Researcher: A tyrosine sits beside two leucines in a loop of the target, a nitroreductase family protein. The binder is a nanobody, and numbering runs sequentially along each chain.

Target: MQRDQEPPCGIHPLLAERFSPYAFDPSTVLDDHSLGLLLEAARWAPSAGNSQPWGFFTSRPGEPDHERVVRHLAPSSARWATDAALLVVTLARRHVGDTRLLYSEFADYDLGQAIAHMTVQAQAMGLAAHQFRAFDMEGLTKELGPNPGWVIISMIALGKAAEEPPERRDRRSVADLLSAPWSPSE

Starting nanobody: QVQLAESGGGLVQAGGSLRLSCAASGRGFSTNPMGWFRQAPGKERDFVAGISWYSGSTYYADSVKGRFTITRDNYKNTLYLQMDSLKPEDTAVYYCKGVFAIRGGQGLDEVWGQGTLVTVSS

Structure prediction before any mutation:
Amino acid sequence: MQRDQEPPCGIHPLLAERFSPYAFDPSTVLDDHSLGLLLEAARWAPSAGNSQPWGFFTSRPGEPDHERVVRHLAPSSARWATDAALLVVTLARRHVGDTRLLYSEFADYDLGQAIAHMTVQAQAMGLAAHQFRAFDMEGLTKELGPNPGWVIISMIALGKAAEEPPERRDRRSVADLLSAPWSPSE
Amino acid sequence: QVQLAESGGGLVQAGGSLRLSCAASGRGFSTNPMGWFRQAPGKERDFVAGISWYSGSTYYADSVKGRFTITRDNYKNTLYLQMDSLKPEDTAVYYCKGVFAIRGGQGLDEVWGQGTLVTVSS
């Protein structure tokens, strides 16, 4: 079995050590500078044709916009995400306005790259990030009213983890990454 | 500033063919969303055809699928619409639309052409 391997020596600790906590320290406050760094990390992600098809709506506890986001969380995510120092709603530009003209067929893919950059930056700052989809998509879309062509993709809770990383984290082996999409060969 | 200029419209009998061109001036288009729209008298402007600037994959409104073909020539900075088996219902002003980066990185400029009239007689 080529699964459950520990990260090898030589990959960057920020990649190896990050995890998605279900508990955040509710006393952690994220200042404007730190929020700026997280967004700056996302800004430097690559994208197809430099199309940069990503957008974010951010809110921190105590801000008026925070309640607008929190009320649309599913019960399962509301149990833990409201303790985070920051909630980020992520958006992709799939279409040009309310037309069928595609902005980028890689919009969601590129958003994922920007989010990965943000996640690694968070780790570097002593924070953790937990991406999730457990929220009312229709309600949140109506609440935030993104421009036509933009769609909400996910949410991220960011803050100081209030739990230790799991002792064992399952990962498929590197060999599986190379073979899984294909039929076995000789 | 990018400008789009359509050409190739005219009067044609049903069953005939036309080829529309949309020339982009100001900048080349390799990473710019572009497509064709049309507006029949008394109706809103409708999507006709698009081409992915990244993959070159094409997609069409159901009413034109199989009859119209969109292509682009990055060297000539020109988008084309080949219209075959034309019907009276295809009568409209045809518009090219593109989205281009604003110089200096301050967002995007959505540009419409001025339109070219296609009239399909029975």
């Amino acid at each position: 079995m080529q699964r459950d391997q520990e990260p090898p020596c030589g990959i960057h600790p920020l990649l190896a050590e990050r995890f998605s906590p279900y508990a955040f320290d509710p006393s952690t406050v994220l200042d404007d500078h730190s929020l700026g760094l997280l967004l700056e990390a996302a800004r430097w992600a690559p994208s197809a044709g430099n199309s940069q098809p990503w957008g974010f709506f951010t809110s921190r506890p105590g801000e008026p916009d925070h309640e607008r986001v929190v009320r649309h969380l599913a019960p399962s995510s509301a149990r833990w995400a409201t303790d985070a120092a920051l909630l980020v709603v992520t958006l992709a530009r799939r279409h040009v306005g309310d037309t069928r003209l595609l902005y980028s067929e890689f919009a969601d893919y590129d958003l994922g790259q920007a989010i990965a950059h943000m996640t690694v930056q968070a780790q570097a700052m002593g924070l953790a990030a937990h991406q999730f989809r457990a929220f009312d998509m229709e309600g949140l879309t109506k609440e935030l009213g993104p421009n036509p062509g933009w769609v909400i993709i996910s949410m991220i809770a960011l803050g100081k983890a209030a739990e230790e990383p799991p002792e064992r984290r399952d990962r498929r082996s590197v060999a599986d990454l190379l073979s899984a999409p294909w039929s076995p060969s000789e | 500033q990018v400008q789009l200029a359509e050409s190739g419209g005219g009067l044609v009998q049903a069953g005939g063919s036309l080829r529309l061109s949309c020339a982009a001036s100001g900048r080349g288009f390799s990473t710019n969303p572009m497509g064709w729209f049309r507006q029949a008298p008394g109706k809103e402007r409708d999507f006709v055809a698009g081409i992915s600037w990244y993959s070159g994959s094409t997609y069409y409104a159901d009413s034109v699928k199989g009859r119209f073909t969109i292509t682009r020539d990055n060297y000539k900075n020109t988008l084309y619409l080949q219209m075959d088996s034309l019907k009276p219902e295809d009568t409209a002003v045809y518009y090219c639309k593109g989205v281009f980066a604003i110089r200096g990185g301050q967002g995007l400029d959505e540009v419409w052409g001025q339109g070219t009239l296609v009239t399909v007689s029975s």

Modeller: The structures and binding changes are all computed by modelling the interface, not measured. Each variant is made from and compared with the incumbent, the best design so far.

Researcher: What do the nanobody substitutions G50→Q, S52→Y and Y59→I do in CDR2?

Modeller: G50 grazes target L101, S52 hydrogen-bonds to target E105, and Y59 rests against target L102 and bonds to its backbone. Predicted affinity decreases. No reliable pose emerges, but losing those hydrogen bonds may contribute.

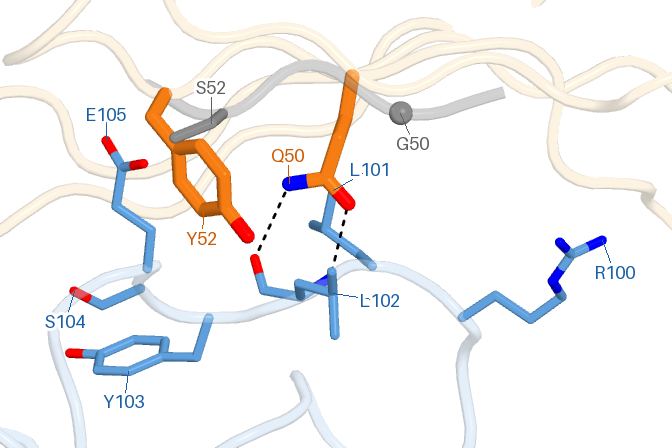
S52→Y and G50→Q near target L101 and E105, with old side chains gray, new ones orange and target residues blue. Throughout, dashed lines are the polar contacts of just the one model drawn; the text follows the consensus of the predictions, so the two can differ.

Researcher: And S55→D, Y59→G and L108→F?

Modeller: S55 hydrogen-bonds to target E105, Y59 holds target L102, and L108 in CDR3 meets target Y103. The predicted effect is strongly negative. The pose is uncertain, though aspartate could repel the target glutamate.

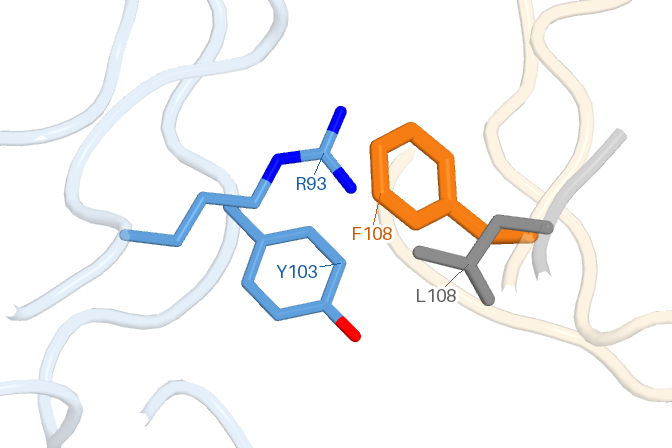
L108→F near target R93 and Y103, overlaid on the incumbent's pose.

Researcher: What about P33→D, G50→D and E110→I?

Modeller: P33 in CDR1 nestles against target V96, L101 and Y103, G50 borders that leucine, and E110 forms a salt bridge with target R93. Predicted affinity decreases sharply. There is no dependable pose, but two carboxylates beside a hydrophobic patch are probably costly.

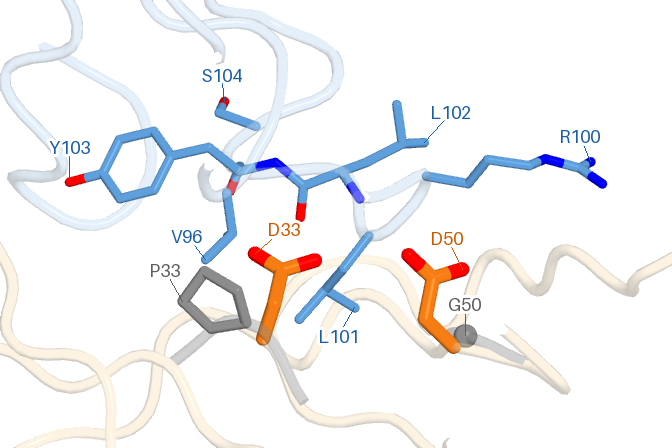
P33→D and G50→D near target V96, L101 and Y103, overlaid on the incumbent's pose.

Researcher: Y54→K, Y59→D and E110→Q?

Modeller: Y54 in CDR2 lies against target A48 and F106, while the others hold target L102 and R93. The modelled interface deteriorates greatly. Placement is unresolved; losing two aromatic rings and a salt bridge may be responsible.

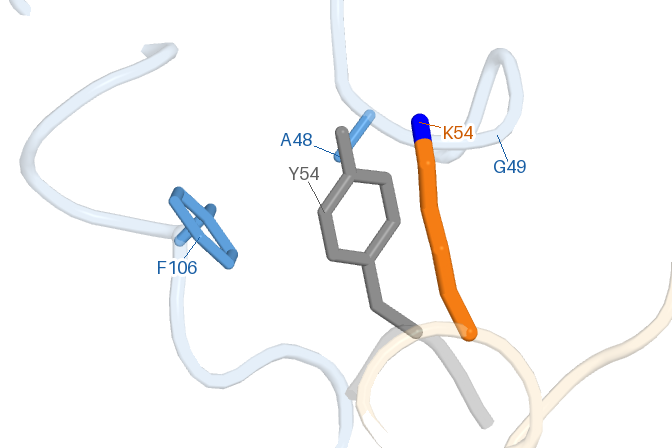
Y54→K near target A48 and F106, overlaid on the incumbent's pose.

Researcher: How do W53→F, S55→K and L108→N fare?

Modeller: W53 covers target A48, G49, S51 and S104 and bonds to the target Y103 backbone. S55 and L108 engage target E105 and Y103. The set is predicted to impair binding. Its geometry is unclear, though phenylalanine lacks tryptophan's hydrogen-bond donor, which may matter.

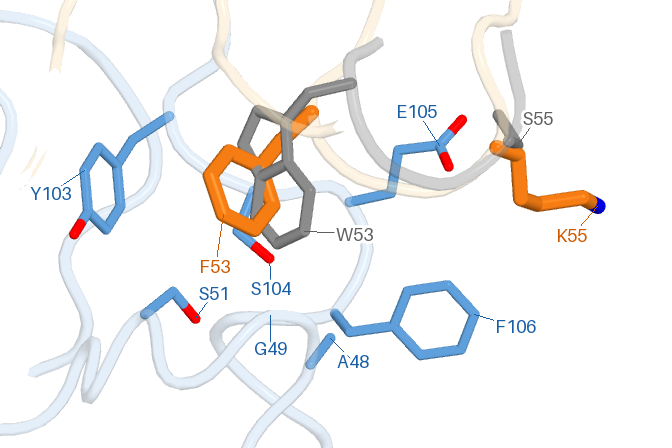
W53→F and S55→K near target G49, Y103 and E105.

Researcher: G50→S with Y59→F?

Modeller: G50 skims target L101, and Y59 bonds to the target L102 backbone. The pair is predicted to diminish binding severely. Without a trustworthy pose, the missing hydroxyl and crowding at the former glycine both remain plausible causes.

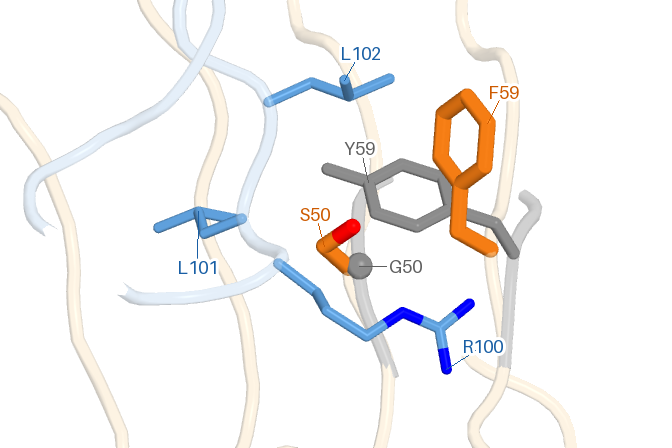
Y59→F and G50→S near target L101 and L102, overlaid on the incumbent's pose.

Researcher: What does K97→R do alone?

Modeller: This CDR3 lysine lightly touches target V96 and L101. The predicted effect is negative. No clear pose results, but the charge is preserved, so arginine's bulkier tip may be the problem.

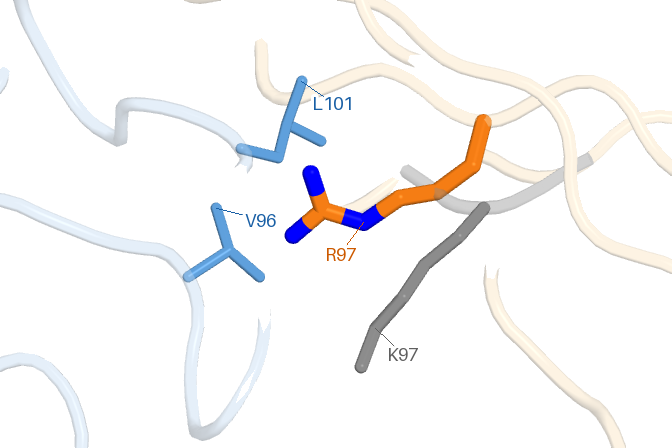
K97→R near target V96 and L101.

Researcher: And Y54→L alone?

Modeller: Y54 contacts target A48 and F106. Predicted affinity increases greatly, and this variant replaces the starting design as incumbent. Leucine keeps both contacts and adds target S104, suggesting that a smaller, branched hydrophobe fits better here.

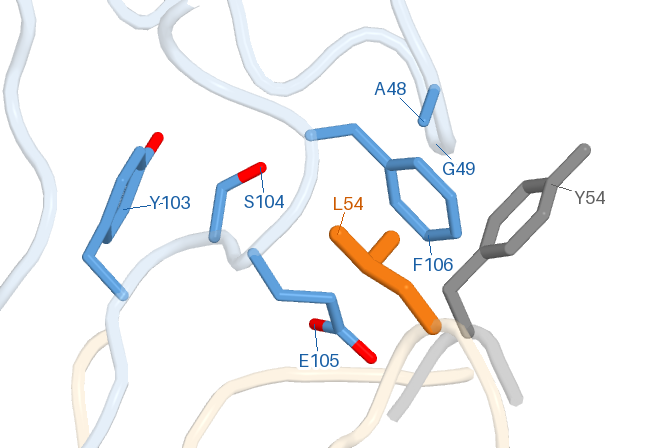
Y54→L near target A48, S104 and F106.

Researcher: What about P33→S, G105→R and Q106→P?

Modeller: In the incumbent, P33 leans on target Y103, while G105 and Q106 in CDR3 have no stable contacts. The modelled interface deteriorates. S33 bonds to the target L102 backbone, R105 brushes target N50, and P106 brushes target N50 and Q52. The nanobody shifts, gaining CDR3 packing, but W53 loses its backbone bond and some packing, perhaps outweighing the gains.

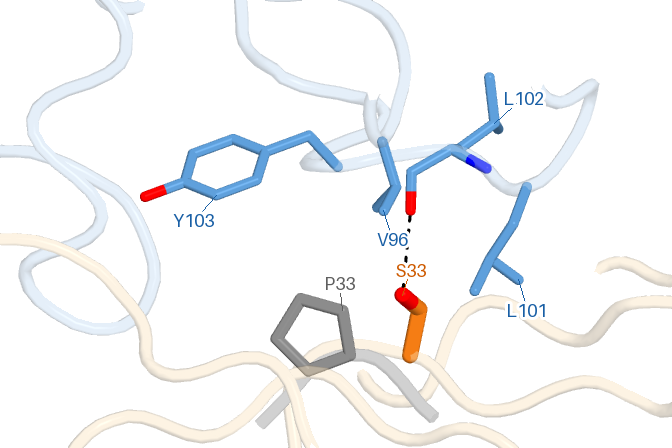
P33→S near target L102 and Y103.

Researcher: And N32→S, P33→S and G105→R?

Modeller: Of these, only P33 has a steady partner, target Y103. The combination is predicted to improve binding and becomes the incumbent. S32 and S33 bond to the backbone of target Y103 and L102 respectively, and R105 brushes target N50. The pose moves: V99 gains target L101 and Y103, and A101 gains target G49, while S52 loses its bond and W53 some packing. The S32 bond may explain the contrast with the previous variant, but so may retaining Q106.

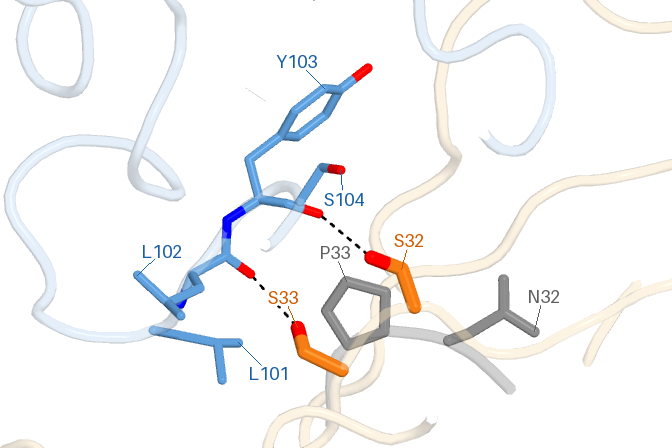
P33→S and N32→S near target L102 and Y103, with the old binder overlaid on the new pose.

Researcher: T31→I with S52→L?

Modeller: T31 has no lasting contact, and S52 now only grazes target L102 and E105. The predicted effect is positive, so both substitutions carry forward. L52 packs against those two residues while I31 still lacks a partner, so leucine filling a gap is the likelier cause, though it is not isolated.

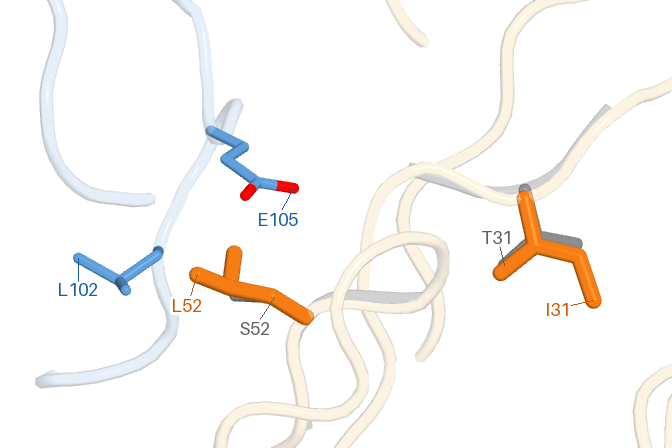
S52→L and T31→I, shown with target L102 and E105.

Researcher: L52→D, Y59→F and V99→L?

Modeller: L52 and Y59 share target L102, with L52 also against target E105, and V99 sits on target L101 and Y103. Predicted affinity decreases steeply. The pose is unsettled; charge repulsion and the lost tyrosine hydroxyl could both contribute.

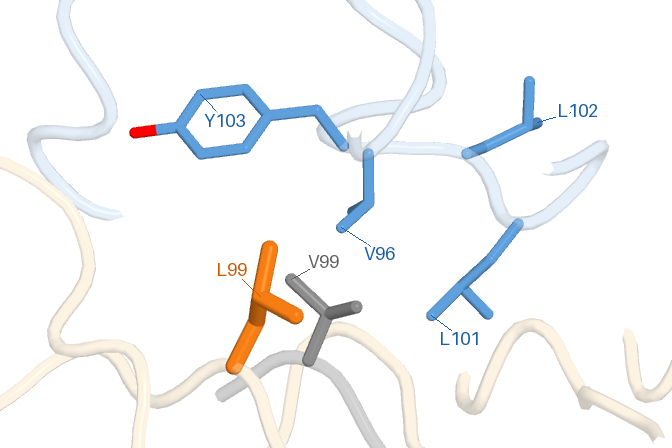
V99→L near target L101 and Y103.

Researcher: How about S33→T and G107→R?

Modeller: S33 bonds to the target L102 backbone, and G107 pairs backbone to backbone with target N50. The modelled interface deteriorates markedly. T33 keeps its bond and adds packing, but R107 only skims target N50, which bonds to the nanobody's Q106 instead. V99 loses target L101, and L108 loses a backbone bond to target Y103. CDR3 may need glycine's flexibility, or threonine may displace its neighbours.

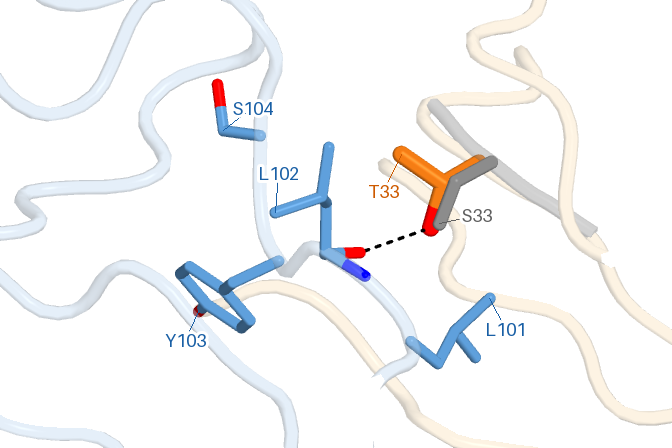
S33→T near target L101, L102 and Y103.

Researcher: S32→R, S33→N and M34→L?

Modeller: The serines bond to the backbone of target Y103 and L102, and M34 just reaches target L101. These substitutions are predicted to impair binding greatly. New contacts cannot be assigned, but longer side chains may not fit so near the target backbone.

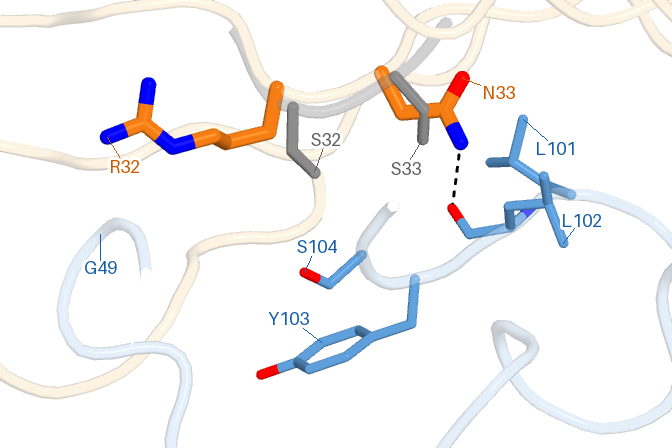
S33→N and S32→R near target L102 and Y103.

Researcher: S33→N, G35→F and Y59→W?

Modeller: S33 and Y59 both bond to the target L102 backbone, and G35 grazes target L101. The predicted effect is heavily negative. No convincing pose appears; added bulk around the two target leucines is a possible cause.

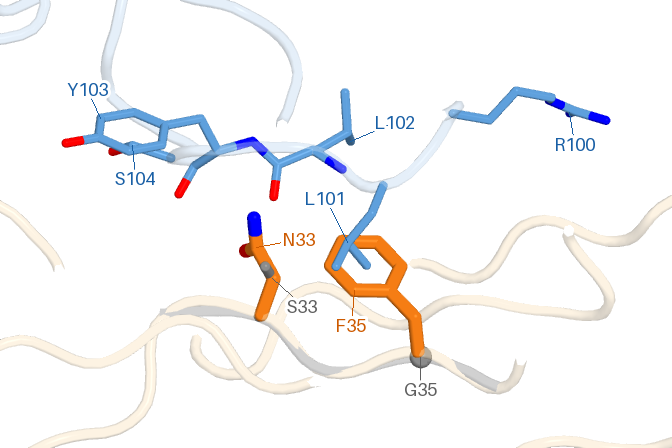
S33→N and G35→F near target L101 and L102, overlaid on the incumbent's pose.

Researcher: What of S33→D, K97→Y and Q106→N?

Modeller: S33 holds target L102, K97 now packs against target L101, and Q106 brushes target N50 and Q52. The variant is predicted to diminish binding sharply. Its placement is doubtful, though burying aspartate against backbone could be costly.

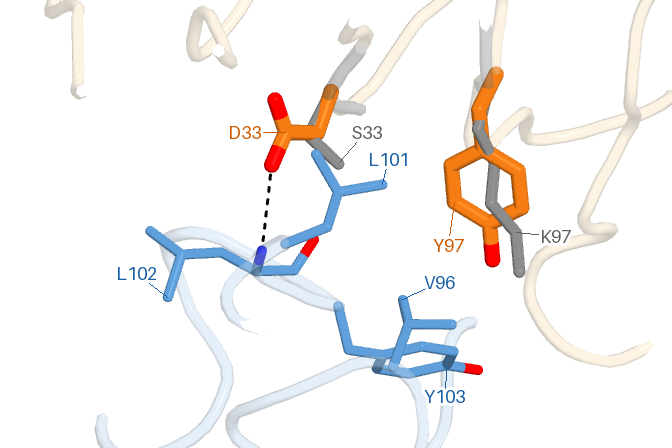
S33→D and K97→Y near target L101 and L102, overlaid on the incumbent's pose.

Researcher: And K97→F, A101→T and E110→K?

Modeller: K97 meets target L101, A101 meets target G49, and E110 pairs with target R93 while touching target V96. Predicted affinity decreases greatly. The arrangement is uncertain, but the charge reversal may turn a salt bridge into repulsion.

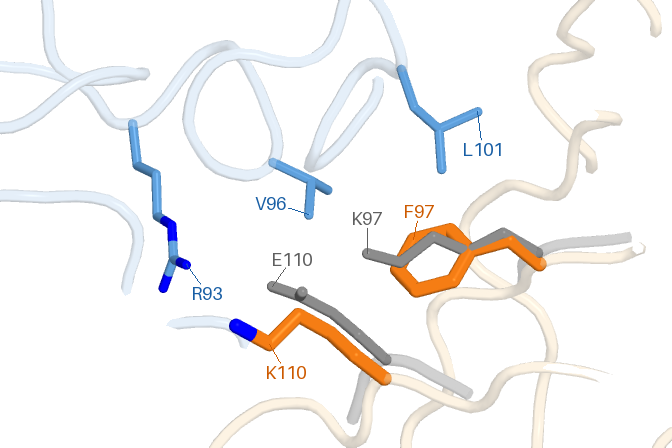
E110→K and K97→F near target R93, V96 and L101.

Researcher: Which design is best overall?

Modeller: The incumbent carrying T31→I, N32→S, P33→S, S52→L, Y54→L and G105→R. Its predicted affinity is far above the start's, and its interface is modelled with confidence.

Final nanobody: QVQLAESGGGLVQAGGSLRLSCAASGRGFSISSMGWFRQAPGKERDFVAGILWLSGSTYYADSVKGRFTITRDNYKNTLYLQMDSLKPEDTAVYYCKGVFAIRGRQGLDEVWGQGTLVTVSS

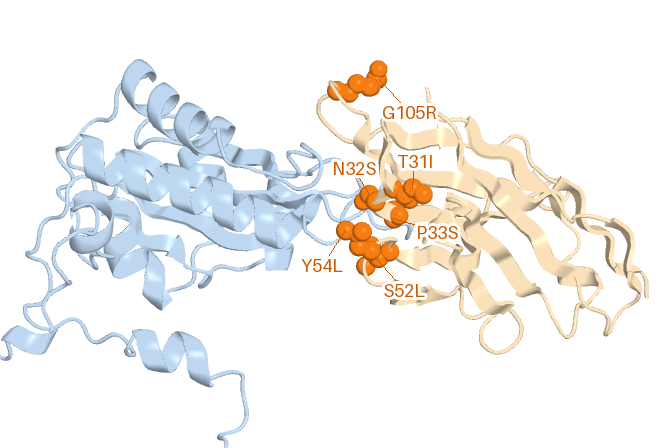
The final complex, with the target pale blue, the binder pale orange and side chains that differ from the start as orange spheres.

Researcher: What does this target want from a binder?

Modeller: The predictions favor a close grip on the target loop from R100 to F106. Small polar S32 and S33, together with Y59, hydrogen-bond to its backbone, while S55 bonds to target E105. Leucine is favored at binder position 54, against target F106, the only gain traced to one substitution, and probably at 52. Framework F37 and F47 and CDR3 K97, V99 and L108 pack along the same loop. Beyond it, glycine suits binder position 107 beside target N50, and glutamate suits 110 opposite target R93.

The predictions disfavor arginine at binder position 97. With less certainty, because those substitutions come in groups, they also argue against replacing Y59 or E110, enlarging the CDR1 serines or the interface glycines, and placing acidic side chains near target L101 or E105.